CowN from Dechloromonas aromatica is a small protein that helps sustain nitrogen fixation. The site considered here is a largely helical surface with an adjoining loop, and the binder is an antibody Fv.

Target sequence: MPQDCACRKTDRYVSFQDIDCTGNARRLMEHLDRQLSIPGRSTAFWEYFAKKRAGSAAAKPDDLFLIHSNINQFREFFEQWNDSDALSLLLQIEEECC

Starting design: VH: EVQLVESGGGLVQPGRSLRLSCTASGFNVSSGFMDWVRQAPGKGLEWVAEILELPDIHHTEYAESVKGRFTISRDDSKSIVYLQMNSLRTEDTALYYCTRHHVVFTDSGTSFYMDVWGKGTTVTVSS VL: DIQMTQSPSSVSASVGDRVTITCRASQSVSELLNWYQQKPGKAPKLLIYKASTLASGVPSRFSGSGSGTDFTLTISSLQPEDFASYFCQQTLSDVYTFGGGTKVEME

All structures, and whether each change helped or hurt binding, were predicted by computation and never checked by experiment. Numbering is sequential along each chain. Binder residues are marked heavy or light, and the rest belong to the target.

## Mutant 1: heavy F33Q

Heavy F33, in CDR-H1, lay against target E47, Y48 and K51. Changing it to glutamine made the design far less likely to bind, by the model. Of those partners, glutamine kept only K51, and heavy L54 lost target F45. The aromatic ring probably supplied a broad nonpolar surface that a flexible amide could not replace.

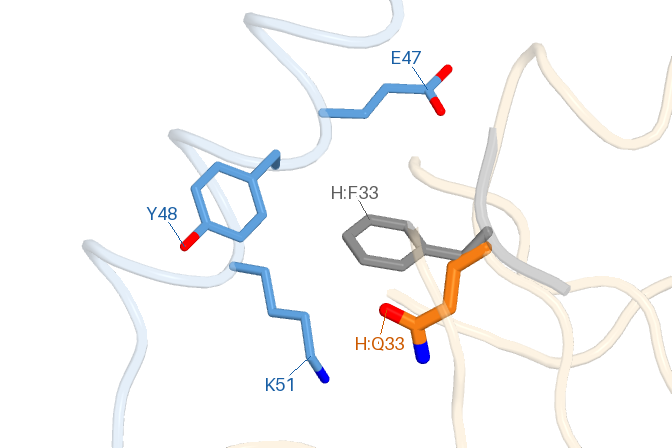
Heavy F33Q beside target E47, Y48 and K51, with the old side chain gray, the new one orange and target residues blue. The close-ups each come from a single predicted structure, whose polar contacts are dashed; some don't hold up in repeat predictions, and the text doesn't count them.

## Mutant 2: heavy G32V and T106Q, light S93T

Heavy G32 (CDR-H1) grazed target A44 and E47, heavy T106 (CDR-H3) grazed S37, and light S93 (CDR-L3) rested on S56. The model rated this mutant less likely to bind than the start. The valine had no stable contact, the glutamine brushed D33 and S37, and the threonine met A57. Crowding at the former glycine is one possible cause, but the three effects could not be separated.

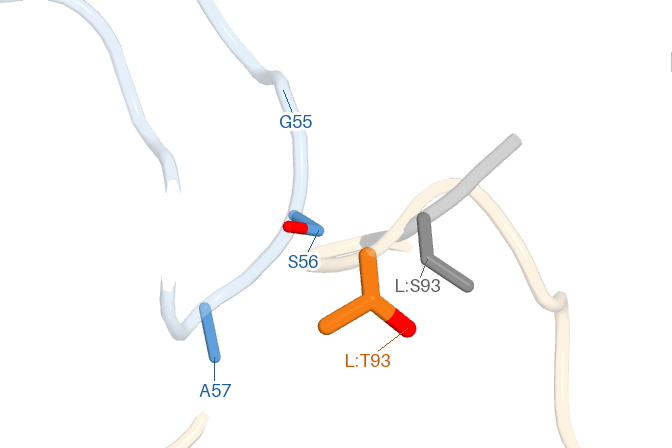
Light S93T beside target G55, S56 and A57.

## Mutant 3: heavy H101F

Heavy H101, in CDR-H3, only just reached target K51. With phenylalanine there, predicted binding became more likely, and this became the best design so far. The new ring was equally marginal against K51, although light D94 gained a salt bridge to that lysine. Direct contacts did not explain the gain, which may have come from better support of the neighboring loops.

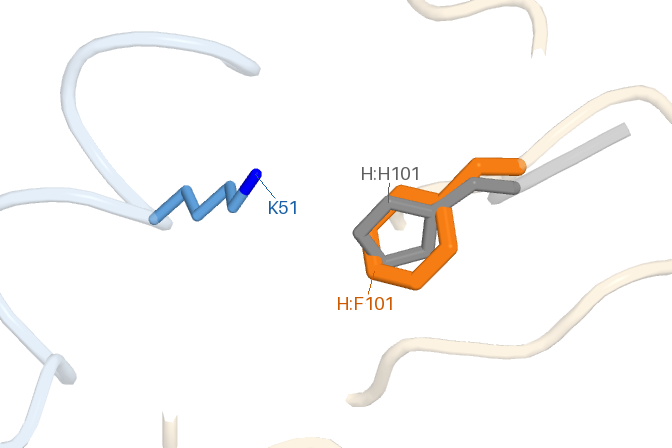
Heavy H101F beside target K51.

## Mutant 4: heavy D107V

Heavy D107, in CDR-H3, made glancing contact with target S37. Valine left the design about as likely to bind, by the model, and was not kept. It skimmed R34 and S37, while heavy L52 picked up A44. In this pose, the position seemed too loosely engaged for its charge to matter much.

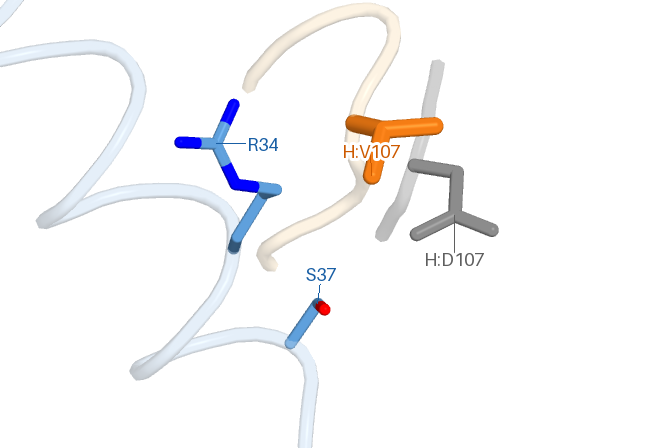
Heavy D107V beside target R34 and S37.

## Mutant 5: heavy F105Y

Heavy F105, in CDR-H3, nestled among target L36, S42, W46, E47 and A50. Tyrosine made little difference to the computed likelihood of binding, so phenylalanine stayed. The tyrosine retained L36, W46 and A50 and hydrogen-bonded to the backbone of the latter two. However, packing against S42 and E47 disappeared, as did the light D94 salt bridge, so gains and losses may have cancelled.

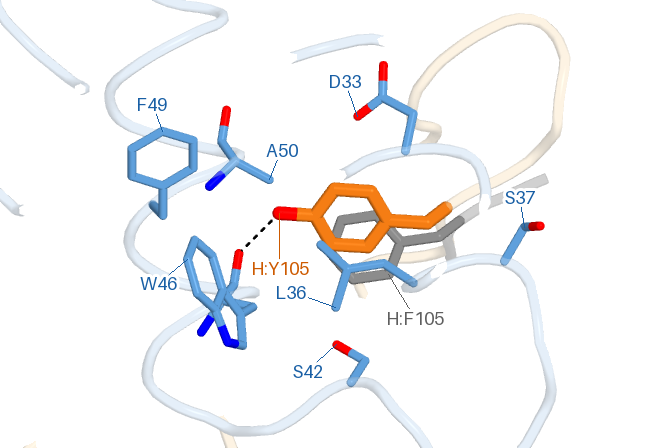
Heavy F105Y among target residues including L36, S42, W46 and A50.

## Mutant 6: heavy F112I

Heavy F112, also in CDR-H3, spanned target A50, K51 and A54. By the model, the isoleucine mutant was far less likely to bind than the best design so far. Isoleucine reached only K51, and contacts elsewhere with W46 and S56 were lost, along with the light D94 salt bridge. A smaller, branched side chain probably could not cover this stretch of helix as the ring had.

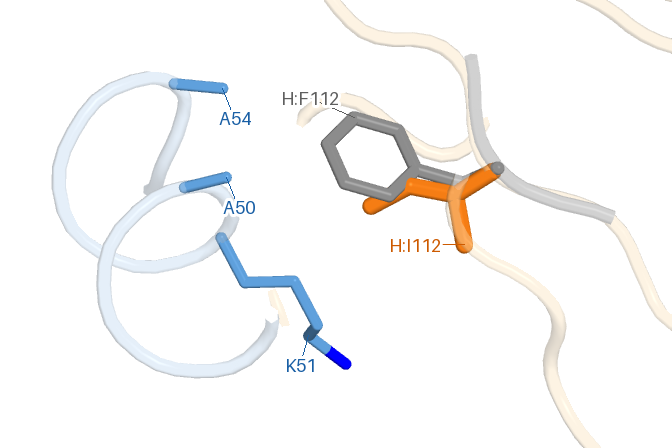
Heavy F112I beside target A50, K51 and A54.

## Mutant 7: heavy S31D and V104R

Heavy S31 (CDR-H1) lightly touched target A44 and E47, while heavy V104 (CDR-H3) had no consistent partner. Together the mutations raised the modelled likelihood of binding, and both were carried forward. The aspartate brushed T43, A44 and E47, and the arginine made no lasting target contact. These contacts did not explain the improvement or show which mutation mattered.

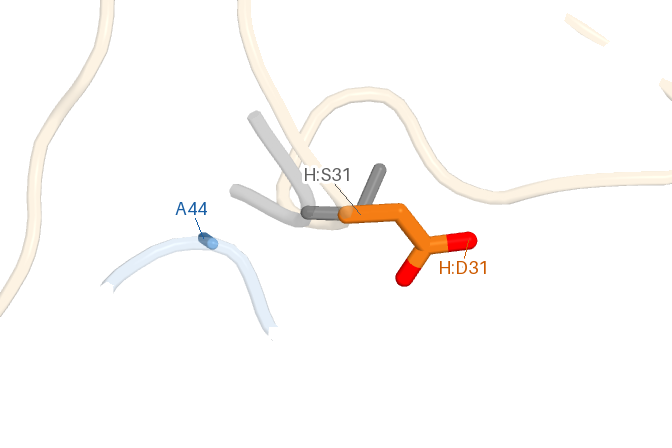
Heavy S31D beside target A44.

## Mutant 8: heavy G32H and V103W, light L92Y

Heavy G32 sat at the edge of target A44 and E47, heavy V103 (CDR-H3) pressed on E47, and light L92 (CDR-L3) on S56. This combination came out far less likely to bind in the model. Histidine grazed A44, tryptophan covered E47 and K51, and tyrosine kept S56. Meanwhile heavy F101, F105 and F112 lost contact with K51, W46 and A50, respectively. The added bulk may have displaced these rings, though no single mutation could be blamed.

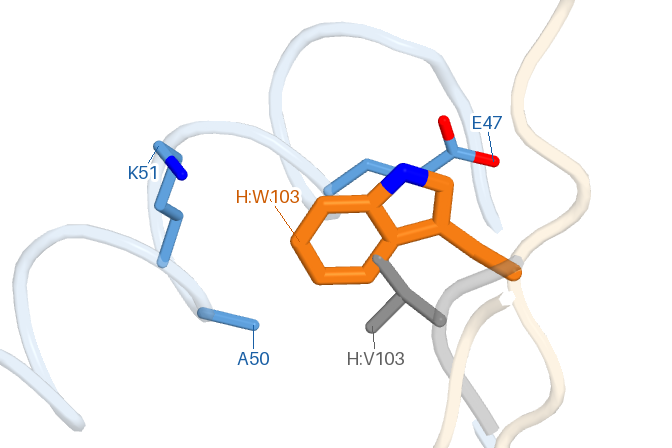
Heavy V103W beside target E47, A50 and K51.

## Mutant 9: heavy T110A, light S30E and L32Y

Heavy T110 (CDR-H3) skimmed target D33 and A50, and light S30 and L32 (CDR-L1) had no regular target contact. The model judged the mutant slightly more likely to bind, making it the best design so far. Alanine still grazed A50, glutamate formed a salt bridge with K60, and tyrosine settled against A54. The added light-chain contacts plausibly contributed, but none of the mutations was tested alone.

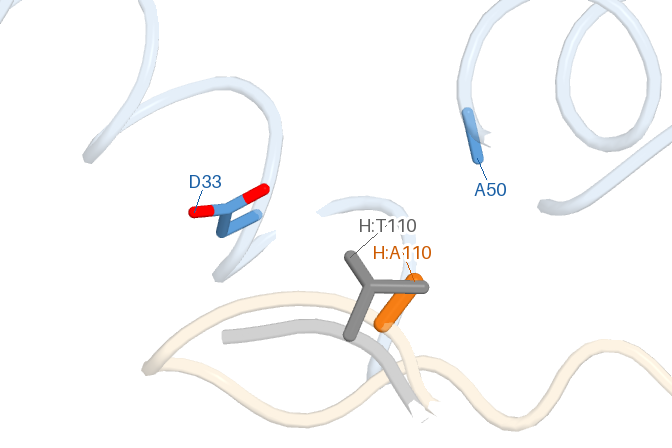
Heavy T110A beside target D33 and A50.

## Mutant 10: light L92S

Light L92 now lay against target S56 and A57. With serine, binding was predicted to be about equally likely, and leucine was retained. Packing gave way to a hydrogen bond between the serine's backbone and that of S56, and the backbone of heavy G109 bonded to D33. This loop contact apparently did not require a large hydrophobic side chain.

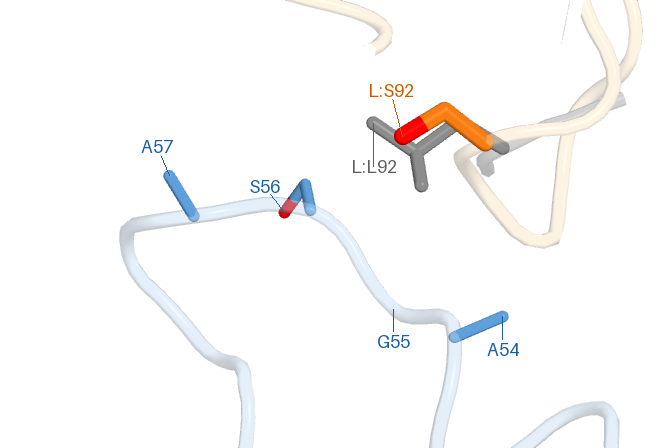
Light L92S beside target A54, G55, S56 and A57.

## Mutant 11: heavy D107V

The mutation from mutant 4 recurred in a design where heavy D107 leaned on target R34. Here the model found the mutant more likely to bind, and it was carried forward. The pose shifted: valine packed against R26, E30 and D33, with backbone hydrogen bonds to D33 and R53. Target E47 gained a salt bridge from heavy R100 and a backbone hydrogen bond from heavy V103, while heavy F105 left S42 and W46.

Removing a negative charge may have let the loop approach the acidic E30 and D33. Since the same mutation had been neutral earlier, its benefit appeared to depend on the mutations adopted in between.

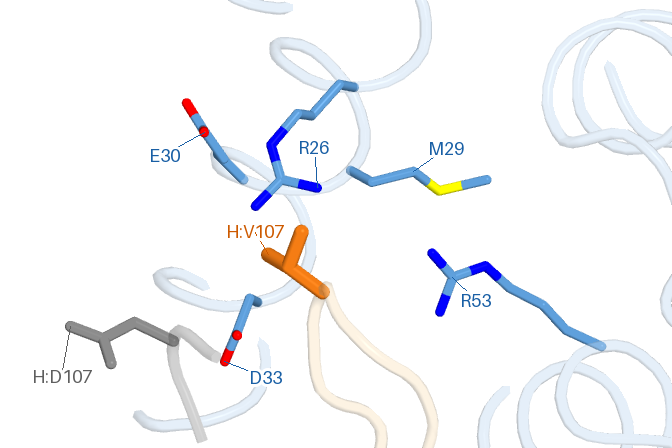
Heavy D107V beside target R26, M29, E30, D33 and R53, with the old binder laid onto the new pose.

## Mutant 12: heavy G109W, light L92S

Heavy G109 (CDR-H3) scarcely reached target R53, and light L92 rested on S56. The pair of mutations lowered the predicted likelihood of binding. Tryptophan lay across D33, F49, A50 and R53, and serine repeated its backbone bond to S56, but heavy R100 and V103 lost their bonds to E47. Because light L92S had been neutral alone, albeit in an earlier design, tryptophan was the likelier cause, perhaps by competing for the surface used by heavy F105.

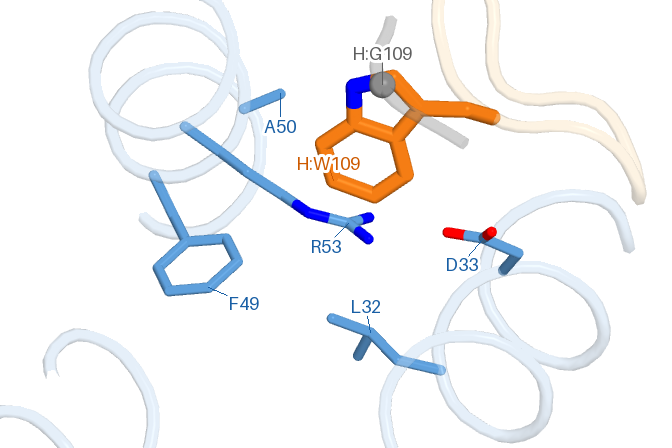
Heavy G109W beside target L32, D33, F49, A50 and R53, with the old binder laid onto the new pose.

## Mutant 13: heavy F101D, light E30L

Heavy F101 grazed target E47 and K51, and light E30 now only brushed A57. Binding became far less likely, according to the model. Aspartate formed a salt bridge with K51 and leucine had no stable partner, but the pose moved and the bonds from heavy R100 and V103 to E47 broke. A charge at heavy 101 may have disrupted the local packing despite its new salt bridge, though the light mutation could also have contributed.

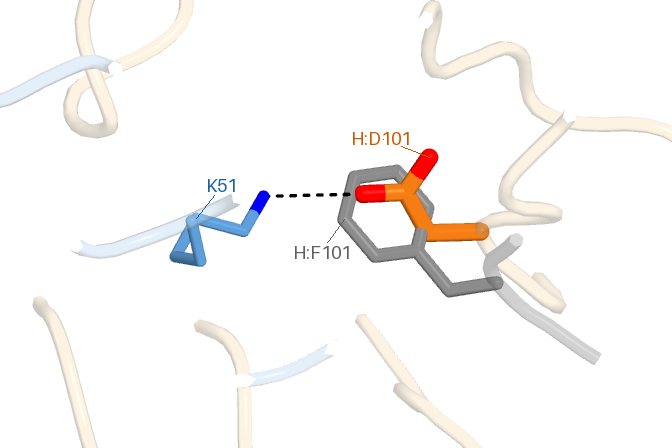
Heavy F101D beside target K51.

## Mutant 14: heavy T106W

Heavy T106 made a backbone hydrogen bond to target R53. The tryptophan mutant was less likely to bind, by the model. In a shifted pose, it merely skimmed D33 and S37, and the salt bridges from heavy E50 to K51 and heavy R100 to E47 were gone. The large ring probably did not fit the loop arrangement that reached R53.

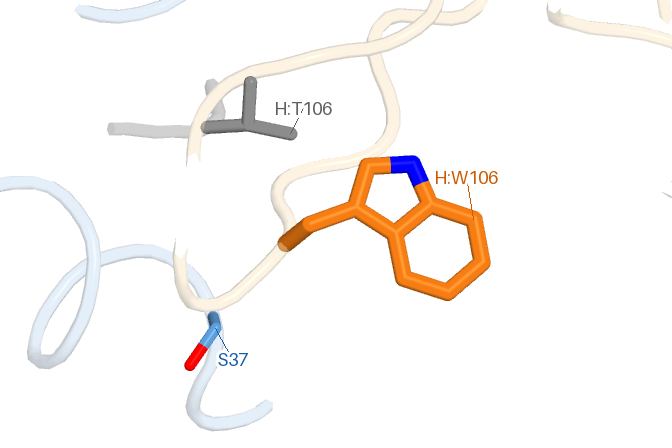
Heavy T106W beside target S37, with the old binder laid onto the new pose.

## Mutant 15: heavy G32S and R104E

Heavy G32 had faint contact with target A44 and E47, as heavy R104 did with S37. The model put this mutant below the best design so far in likelihood of binding. Neither new residue held a target contact, the pose shifted, and heavy R100 and V103 again lost their bonds to E47. Either the loss of glycine or the charge reversal might have reshaped the loops.

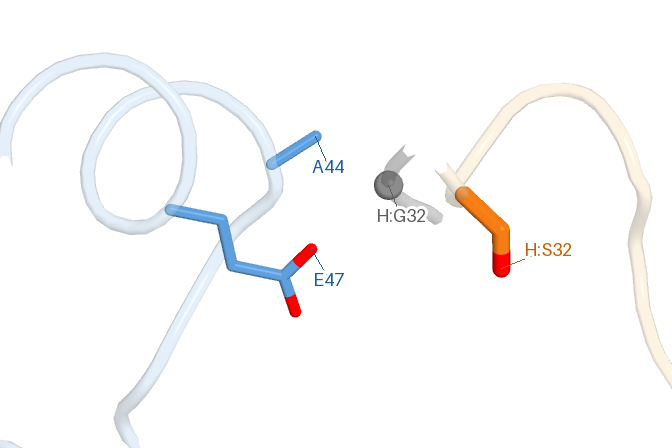
Heavy G32S beside target A44 and E47.

## The resulting design and what the target favors

The best design overall was mutant 11, which the model rated far more likely to bind than the start, with a confidently predicted interface. It carried heavy S31D, H101F, V104R, D107V and T110A, plus light S30E and L32Y.

Final design: VH: EVQLVESGGGLVQPGRSLRLSCTASGFNVSDGFMDWVRQAPGKGLEWVAEILELPDIHHTEYAESVKGRFTISRDDSKSIVYLQMNSLRTEDTALYYCTRFHVRFTVSGASFYMDVWGKGTTVTVSS VL: DIQMTQSPSSVSASVGDRVTITCRASQSVEEYLNWYQQKPGKAPKLLIYKASTLASGVPSRFSGSGSGTDFTLTISSLQPEDFASYFCQQTLSDVYTFGGGTKVEME

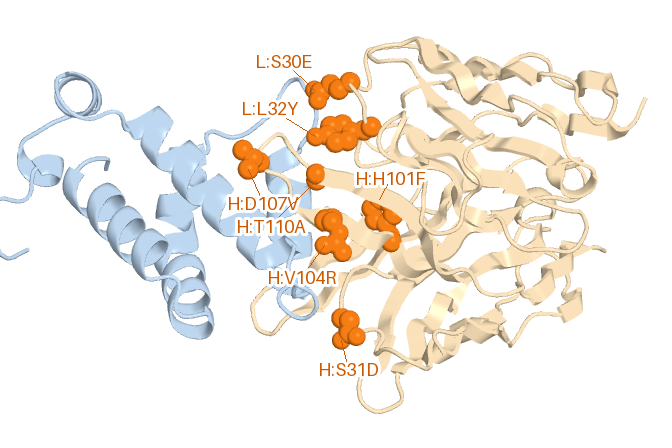
The whole final complex, with the target pale blue, the binder pale orange and side chains that differ from the start as orange spheres.

The predictions favored aromatic rings against the target's helices: heavy F33 on E47, Y48 and K51, heavy F112 on K51 and A54, and heavy F105 among M29, L32, L36 and F49. Heavy L52, L54, I57 and H59 together covered A44, F45 and Y48. Polar anchors accompanied this packing, with heavy E50 and light Y96 holding K51, and heavy R100 and V103 holding E47.

Within CDR-H3, the model preferred phenylalanine at heavy 101 and, once the other mutations were present, valine at heavy 107. Light 92 tolerated either leucine or serine.

The predictions argued against replacing the rings at heavy 33 and 112 with smaller side chains, and against tryptophan at heavy 106. Less certainly, because these came in combinations, they disfavored replacing heavy G32, adding bulk at heavy 103 or 109, and placing acids at heavy 101 or 104. Above all, they favored keeping the packing and bonds around target E47 and K51 over adding a new contact at their expense.